# Tuning a nanobody against a Mesorhizobium DUF5615 protein

The starting design is a 116-residue nanobody that sits with all three CDR loops against a DUF5615 domain-containing protein from Mesorhizobium.

Target sequence: MAWVRLTNDPADVAEVAQDWARSAHSKFLVDENLGPEVARVLRDQGFNVRDVWQEGLDGKSDEAVFQHAWRTRRILLTHDTDFMDDRSFPEHSNAGVVVLPGGHGNDEALGKALAMLVSYMGRMPEIWRKSKIIITANGEMTIRCRQDDGRMGIQRYRVRQGVSEIWEDK

Starting nanobody: EVQLVESGGGLVQAGGSLGLSCSASGLTIRYASSGWYRQAPGKQREFVARIYPFGKKDYADTVKGRFTISRDNAKNTVYLQMNSLKPEDTAVYYCSSEVILTREYWGQGTLVTVSS

Modelled complex:
């Protein structure tokens, strides 16, 4: 098991920033357990962003929030890992879930996580629908998504010293 | 450096079939989002097909049922099988590929001509 380079080219932050405008088609629902900066940053980048207060969901159950995200075709951004449970939050009504590092004013970790999220979604907009994604404070992103062979797939990514890598079991 | 090289273009009769290949170096196709686009003379480039890292495929409505995108991860290659070809399919076909936090890479294109 090892981190393996995805490409011989370094990660190009300037090129990714230019691609940002092309990826501003994604719609988000921001859960109340994330700070207000998440919605602000995404709106500033041109994304269509709603939060739970704007949608009348404050105080509602996690299941209600999840179903609203599905009905409105919005990717759910949250700090709550409970949404990763497929029994409670099933694939067939999953509009996409991303768990971000949050809380306690860790702006640097959150900023990095948002940059990875936007970069990934701008390039691969289809993959987040039906997916469950965790981005950690140390800049690792784990994507869980149904493969075309019907098996559940897991891919773990990181960017380290300008190099995009994937974790391979073999 | 990253390179994408298309091959397999040529002249084919309407109703015929043609297979295109896109060979990648410097980028791992298994974990990439890869696709095919085409551009006819005097027209804008249009989407044809795309395959995503988890294997989901997407097609333009104009090619659904006739074209199939696939990949061979061991050969680091993406394919486009084109069946029931029409003169309207005449274009230069381009391969595109990208991974997380990289730019989108493009091949040089391969010409497909479908004669009536």
């Amino acid at each position: 098991m090892a981190w393996v380079r995805l490409t011989n080219d370094p990660a190009d932050v300037a090129e990714v920033a230019q691609d940002w405008a092309r990826s501003a088609h994604s719609k988000f629902l921001v859960d109340e357990n994330l700070g207000p900066e998440v919605a602000r940053v995404l709106r500033d980048q041109g994304f269509n962003v709603r939060d739970v207060w704007q949608e009348g969901l404050d105080g509602k159950s996690d299941e209600a929030v999840f179903q609203h995200a599905w009905r409105t075709r919005r990717i759910l951004l949250t700090h709550d890992t409970d949404f990763m449970d497929d029994r409670s939050f099933p694939e067939h009504s999953n509009a996409g879930v991303v768990v971000l590092p949050g809380g306690h004013g860790n702006d640097e970790a959150l900023g990095k996580a948002l940059a990875m999220l936007v970069s990934y979604m701008g390039r691969m907009p289809e993959i987040w629908r039906k997916s469950k994604i965790i981005i950690t404070a140390n800049g690792e992103m784990t994507i869980r998504c149904r493969q075309d062979d019907g098996r559940m797939g897991i891919q773990r990514y990181r960017v380290r010293q300008g190099v995009s890598e994937i974790w391979e079991d073999k | 450096e990253v390179q994408l090289v298309e091959s397999g273009g040529g002249l084919v009769q309407a109703g015929g079939s043609l297979g295109l290949s896109c060979s990648a170096s410097g980028l791992t196709i298994r974990y990439a989002s890869s696709g095919w686009y085409r551009q006819a003379p005097g027209k804008q480039r249009e989407f044809v097909a795309r395959i995503y890292p988890f294997g989901k495929k997407d097609y333009a409505d104009t090619v659904k049922g006739r074209f199939t995108i696939s990949r061979d991860n061991a050969k680091n290659t993406v394919y486009l099988q084109m069946n029931s070809l029409k003169p309207e399919d005449t274009a230069v076909y381009y391969c595109s590929s990208e991974v997380i936090l990289t730019r989108e890479y493009w091949g040089q294109g391969t010409l497909v001509t479908v004669s009536s």

Numbering is sequential along each chain, with no antibody scheme. All structures and outcomes here come from comparing computed models, and none is measured.

CDR1 lies along the target's L6 to N8 loop, making backbone hydrogen bonds through G26 and T28. In CDR2, F54 rests on target strands around I143, C145 and Q155. CDR3 places I100 against the target's Y120, M141 and Y157, and L101 beside its V16, S119 and V159. Each variant changes the nanobody and is compared with the current lead, initially this design.

## Y31H+F54W+E98W

Y31 contacts the target's L6, I166 and E168, F54 covers the strand patch around C145, and E98 forms a salt bridge with target R123. Changing all three is predicted to be harmful, so the starting design stays.

H31 keeps the tyrosine's partners, and W98 lies against R123 without the charge pairing. W54 reaches target W128 but loses I143, G153 and a backbone hydrogen bond to D148. A poorer fit at 54 is plausible, though no change is isolated.

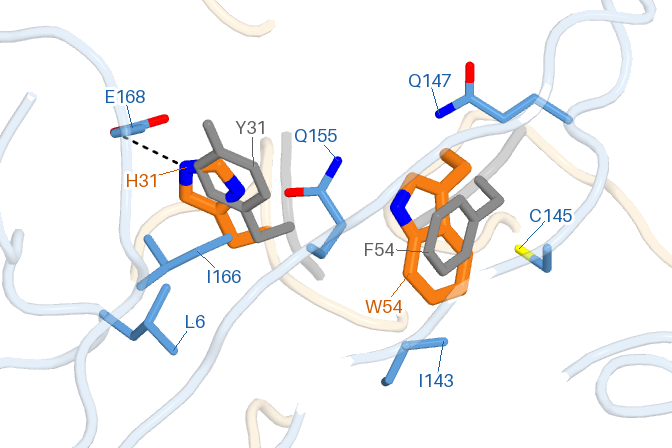
F54W and Y31H near target L6, I143, C145 and E168, with old side chains in gray, new ones in orange and target residues in blue. These views use one predicted model apiece and draw its polar contacts as dashes; the discussion ignores those that don't recur across predictions.

## P53N+L101F+T102G

P53 only grazes the target's Q155 and Y157. L101 contacts its V16, S119 and V159, with backbone hydrogen bonds to D12 and S119, while T102 leans on T7. This variant scores above the starting design and becomes the current lead.

N53 hydrogen-bonds to Q155 and Y157, which proline's side chain cannot do. F101 gives up the leucine's backbone bonds but reaches target M116 and M141, good partners for an aromatic ring. G102 makes little contact and may let the loop settle, as nanobody R103 now pairs with target D9. The three changes share the credit.

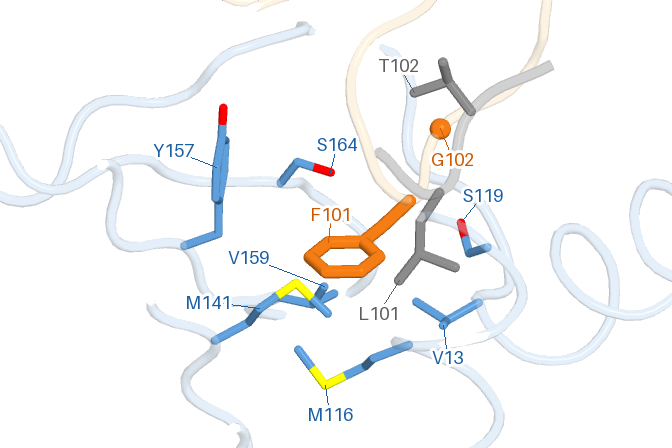
L101F and T102G with target M116, S119, M141 and V159.

## Y52T+E98W

Y52 lies on the target's M124, I127 and W128, while E98 touches its W20 and pairs with R123. The combination is computed to be favorable, and both changes carry forward.

T52 keeps only I127, while W98 spreads across W20, Y120 and M124. Burying this largely nonpolar surface may be worth more than the salt bridge, and shrinking residue 52 could make room for the indole.

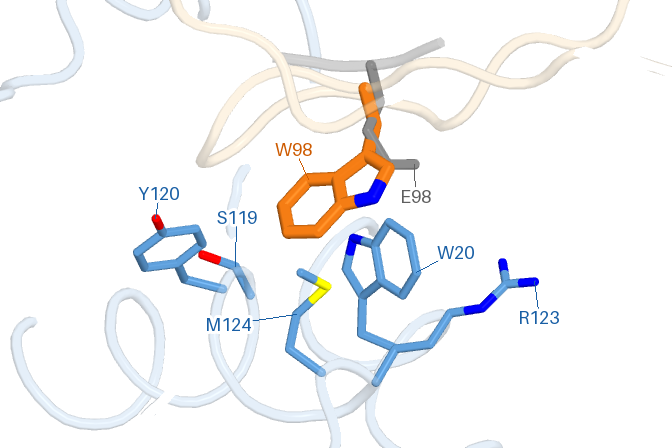
E98W among target W20, Y120, R123 and M124.

## R30S+F54V

R30 just brushes target Q155. F54 contacts the target's I143, C145, G153 and Q155, and its backbone bonds to D148. The variant scores far below the current lead.

S30 has no stable contact, and V54 retains only C145. Since the arginine touched so little, the likelier cause is that valine cannot span the patch the ring covered.

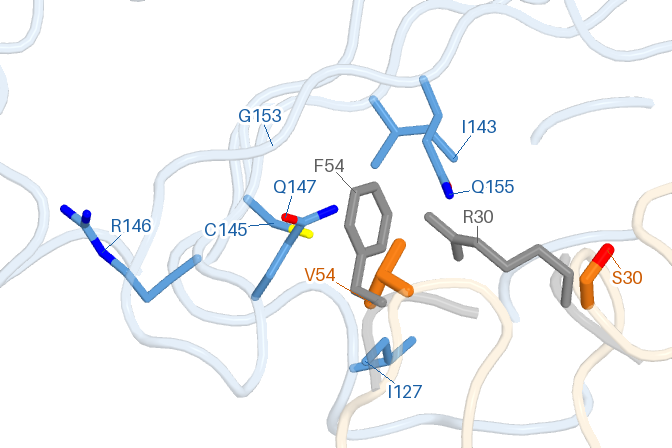
F54V and R30S near target I143, C145, G153 and Q155.

## F54I+I100Y

Here F54 leaves its strand patch to isoleucine, and tyrosine replaces I100, which sits against the target's Y120, M141 and Y157. The pair is predicted to be highly damaging.

I54 holds C145 and Q155 but loses I143, G153 and the D148 bond, while Y100 loses M141. Nanobody N53 also drops its backbone bond to Q155. Hydrophobicity alone seems insufficient at 54, although the bulkier residue at 100 may contribute.

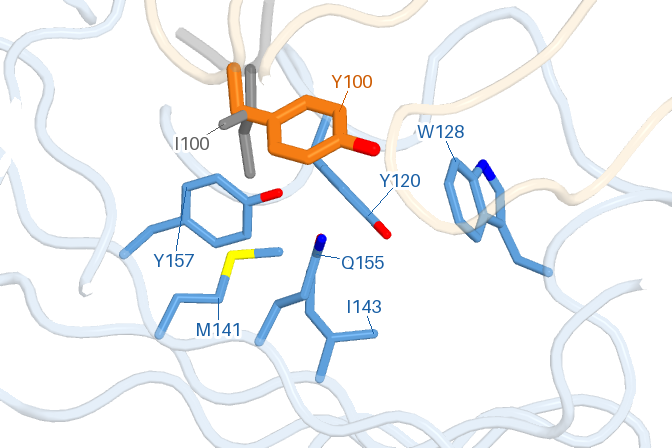
I100Y beside target Y120, M141 and Y157.

## L27F+N53F

L27 is in marginal contact with the target's L6 and T7, whereas N53 hydrogen-bonds to its Y120, Q155 and Y157. Introducing two phenylalanines is computed to be strongly unfavorable.

F27 rests on T7. F53 meets target I127 and W128 and keeps the backbone bond to Q155, but its side chain cannot hydrogen-bond. The new nonpolar contacts probably fail to repay the loss of that polar network.

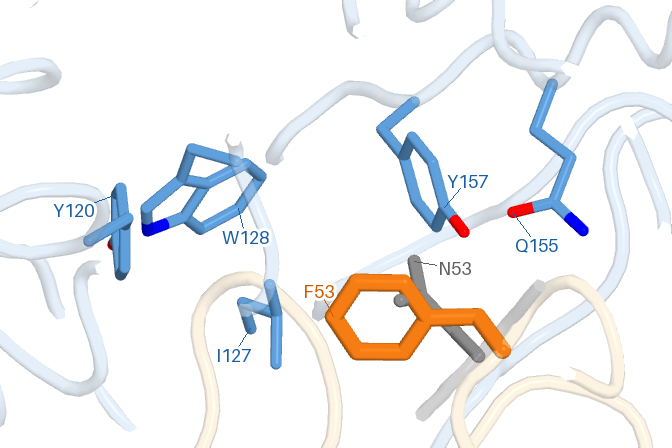
N53F with target Y120, I127, W128, Q155 and Y157.

## G55I+Y105V

G55 sits at the fringe of target D148, and Y105 both lies against and hydrogen-bonds to target D9. This variant scores below the current lead.

I55 adds no substantial contact, and V105 only skims D9. Valine has no side-chain donor for the carboxylate, which may explain the decline. Replacing a loop glycine with a branched residue could also strain CDR2.

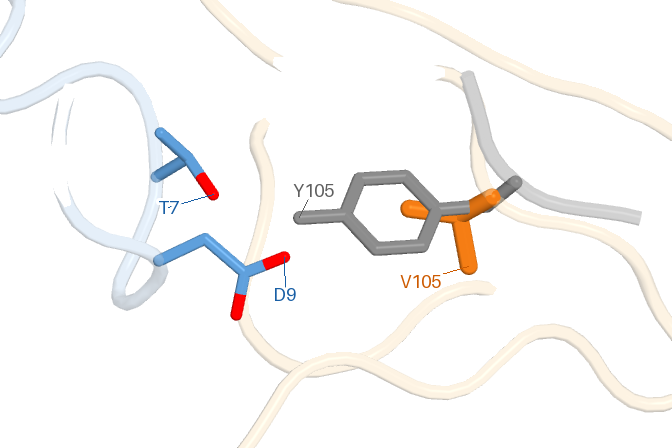
Y105V next to target T7 and D9.

## G26N+S33Y

G26 uses its backbone to bond with the target's T7 and N8, while S33 hardly reaches M124. These changes are predicted to be tolerated, scoring about level, and neither is carried forward.

N26 loses the T7 bond but engages N8 more fully, and Y33 meets target I127. Meanwhile, nanobody R103 loses its bonds to target D9 and P10, so gains and losses may cancel.

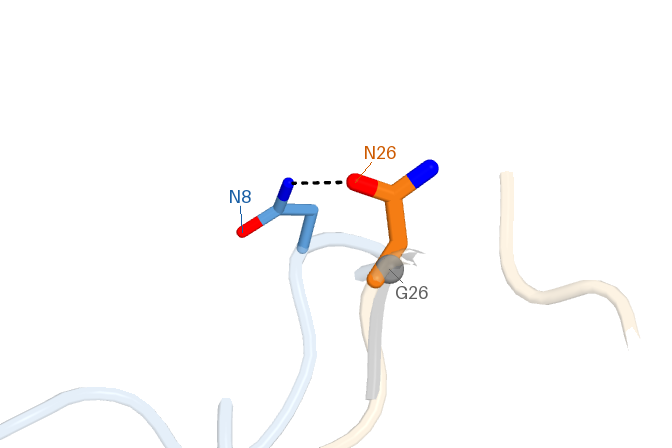
G26N beside target N8.

## I100P+E104P

I100 occupies the site formed by the target's Y120, M141 and Y157. E104 touches its W20 and makes a salt bridge with R123. The double proline variant is predicted to be very harmful.

P100 loses M141, and P104 gives up both W20 and the salt bridge. Two prolines also restrict the backbone, and a distorted CDR3 would fit the contacts lost at nanobody F101 and R103.

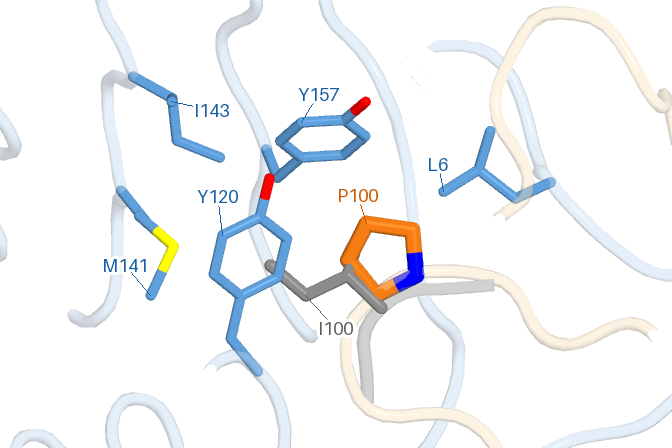
I100P near target Y120, M141 and Y157.

## W98E+F101L

This pair restores two starting residues. W98 covers the target's W20, Y120 and M124, and F101 contacts its M116, M141, Y157, R158 and V159. The reversal is computed to be unfavorable.

E98 regains the R123 salt bridge but loses W20 and Y120. L101 adds a backbone bond to target S164, yet keeps only M116 and V159 of the ring's partners. This supports the value of the two aromatics together, without separating them.

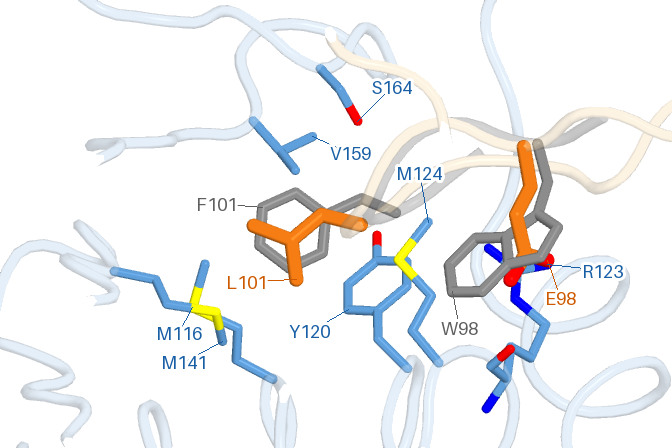
F101L and W98E with target M116, Y120, R123, M124 and M141.

## F54N+Y105H

F54 spans the target strands from I143 to Q155, and Y105 hydrogen-bonds to target D9. With both replaced, the design scores far below the current lead.

H105 preserves the tyrosine's interactions. N54 touches only C145, and neighboring N53 loses its bonds to Q155. The damage therefore probably comes from 54, where a small polar side chain is a poor substitute for the ring.

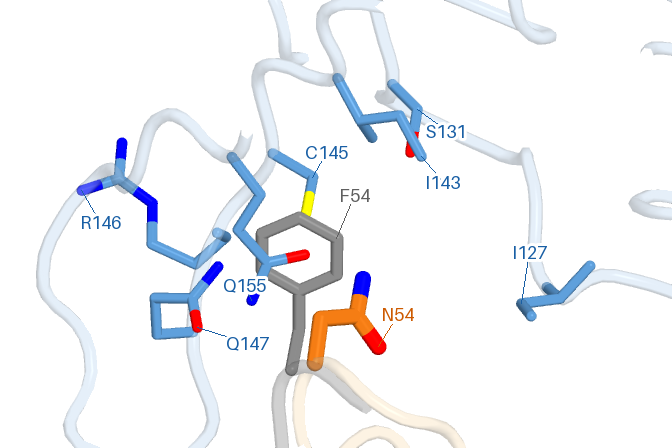
F54N near target I143, C145 and Q155.

## G102W+R103V

G102 passes lightly by the target's V16, W20 and S164. R103 forms a salt bridge with its D9, bonds to the P10 backbone and lies against A11. The changes are predicted to be severely damaging.

W102 meets V16, but V103 has no lasting contact, and CDR1 loses backbone bonds to target L6 and T7. Beyond the missing charge pair, the tryptophan's bulk may push the nanobody out of position.

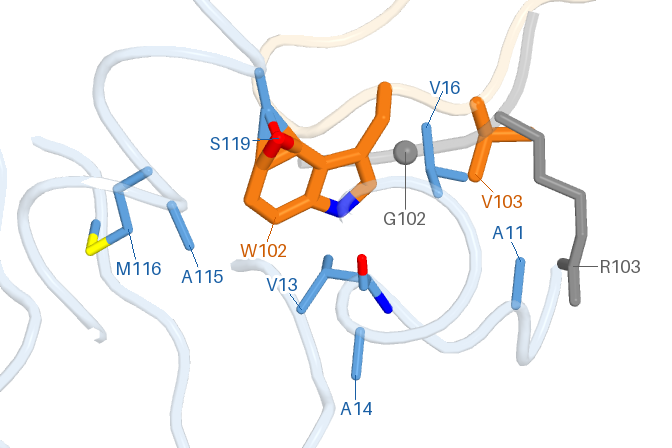
G102W and R103V near target A11, V13, V16 and M116.

## I100Y+F101I

Both residues contact the target's M141 and Y157. I100 also meets Y120 and bonds to S164 through its backbone, while F101 extends to M116, R158 and V159. Reversing their aliphatic and aromatic order is computed to be highly unfavorable.

Y100 keeps the nonpolar partners but loses the S164 bond, and I101 retains only M116 and V159. The site appears to prefer the compact side chain at 100 and the ring at 101.

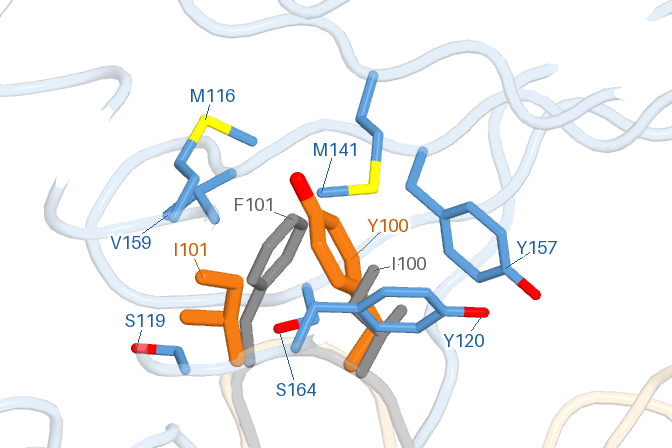
F101I and I100Y among target M116, Y120, M141, Y157 and S164.

## N53D+K56S

N53 hydrogen-bonds to the target's Y120, Q155 and Y157, while K56 loosely borders several target residues, including R129 and D148. The variant is predicted to be harmful.

D53 keeps only Y120, and S56 makes almost no contact. Aspartate has asparagine's shape, but it adds a charge and lacks the amide donor, which probably disrupts the network.

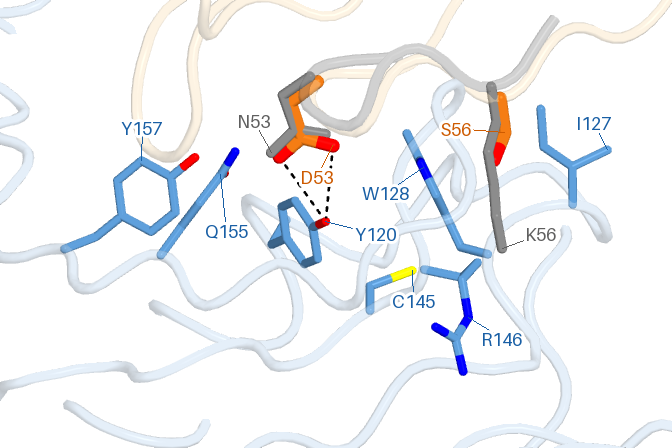
N53D and K56S with target Y120, R146, Q155 and Y157.

## K56Q+G102L

Neither old residue makes firm contact: K56 lies near target R146, and G102 near target V16 and S164. Replacing them scores far below the current lead.

Q56 gains a hydrogen bond to the R146 backbone and L102 meets target T7, but nanobody T28 and Y31 lose their hold on target L6. As with tryptophan, bulk at 102 coincides with CDR1 slipping, suggesting that this position needs to stay small.

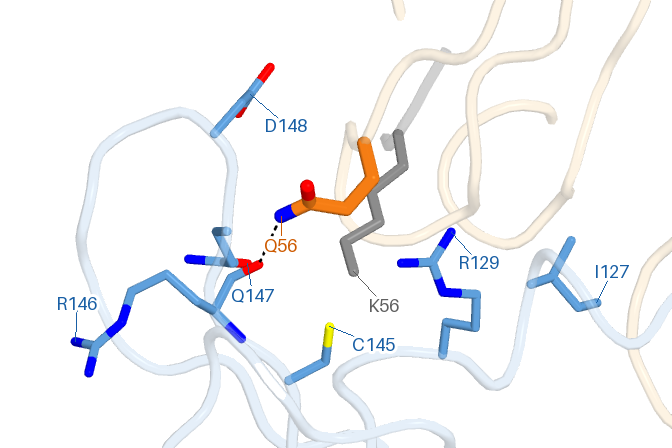
K56Q near target R129, R146 and D148.

## S33I+Y105H

S33 scarcely touches target M124, and Y105 rests against target D9 with a hydrogen bond. This pair is predicted to be advantageous and becomes the current lead.

H105 maintains the D9 interactions, while I33 only skirts the target's Y120, I127 and W128. Nanobody G26 loses its bond to T7, and E104 its contact with W20. The contacts do not explain the gain.

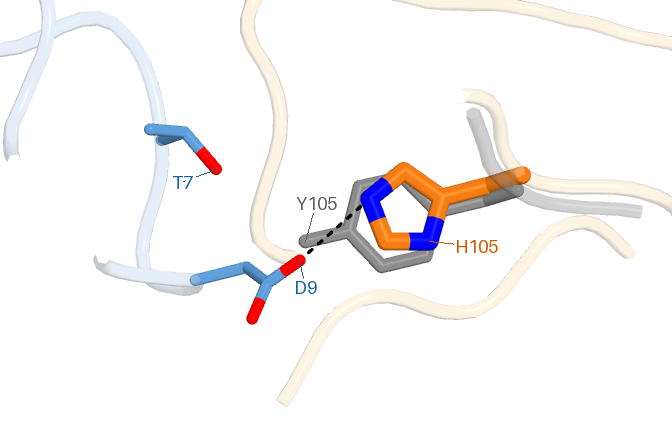
Y105H beside target T7 and D9.

## The resulting design

The best design overall carries S33I+Y52T+P53N+E98W+L101F+T102G+Y105H. It scores far above the start, and its interface is predicted with confidence.

Final nanobody: EVQLVESGGGLVQAGGSLGLSCSASGLTIRYAISGWYRQAPGKQREFVARITNFGKKDYADTVKGRFTISRDNAKNTVYLQMNSLKPEDTAVYYCSSWVIFGREHWGQGTLVTVSS

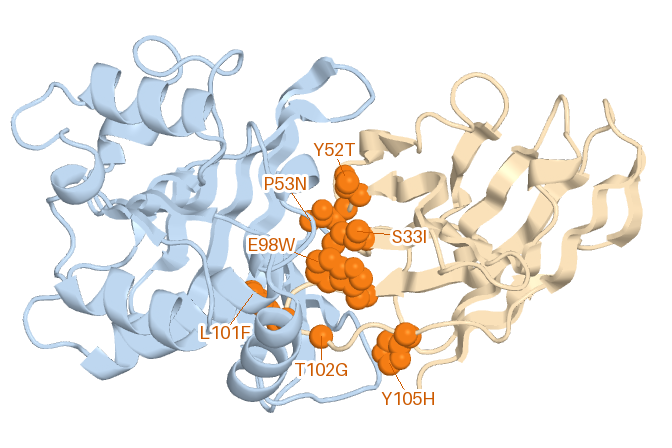
The whole final complex, with the target in pale blue, the nanobody in pale orange and side chains that differ from the start as orange spheres.

## What this target wants from a binder

Because the changes came in groups, preferences at single positions are inferences. The predictions favor a nonpolar CDR3 core: W98 over the target's W20, Y120 and M124, a compact I100 against Y120, M141 and Y157, and F101 reaching M116 and M141. In CDR2 they favor phenylalanine at 54 on the I143 and C145 patch, and a neutral amide at 53 that bonds to Y120, Q155 and Y157.

Around that core, the favored design keeps CDR1 on the target's L6 to N8 backbone, R103 paired with D9, E104 paired with R123, and a hydrogen-bonding ring at 105. The predictions argue against replacing F54, putting phenylalanine or aspartate at 53, using tyrosine at 100, adding prolines at 100 and 104, or placing a bulky side chain at 102.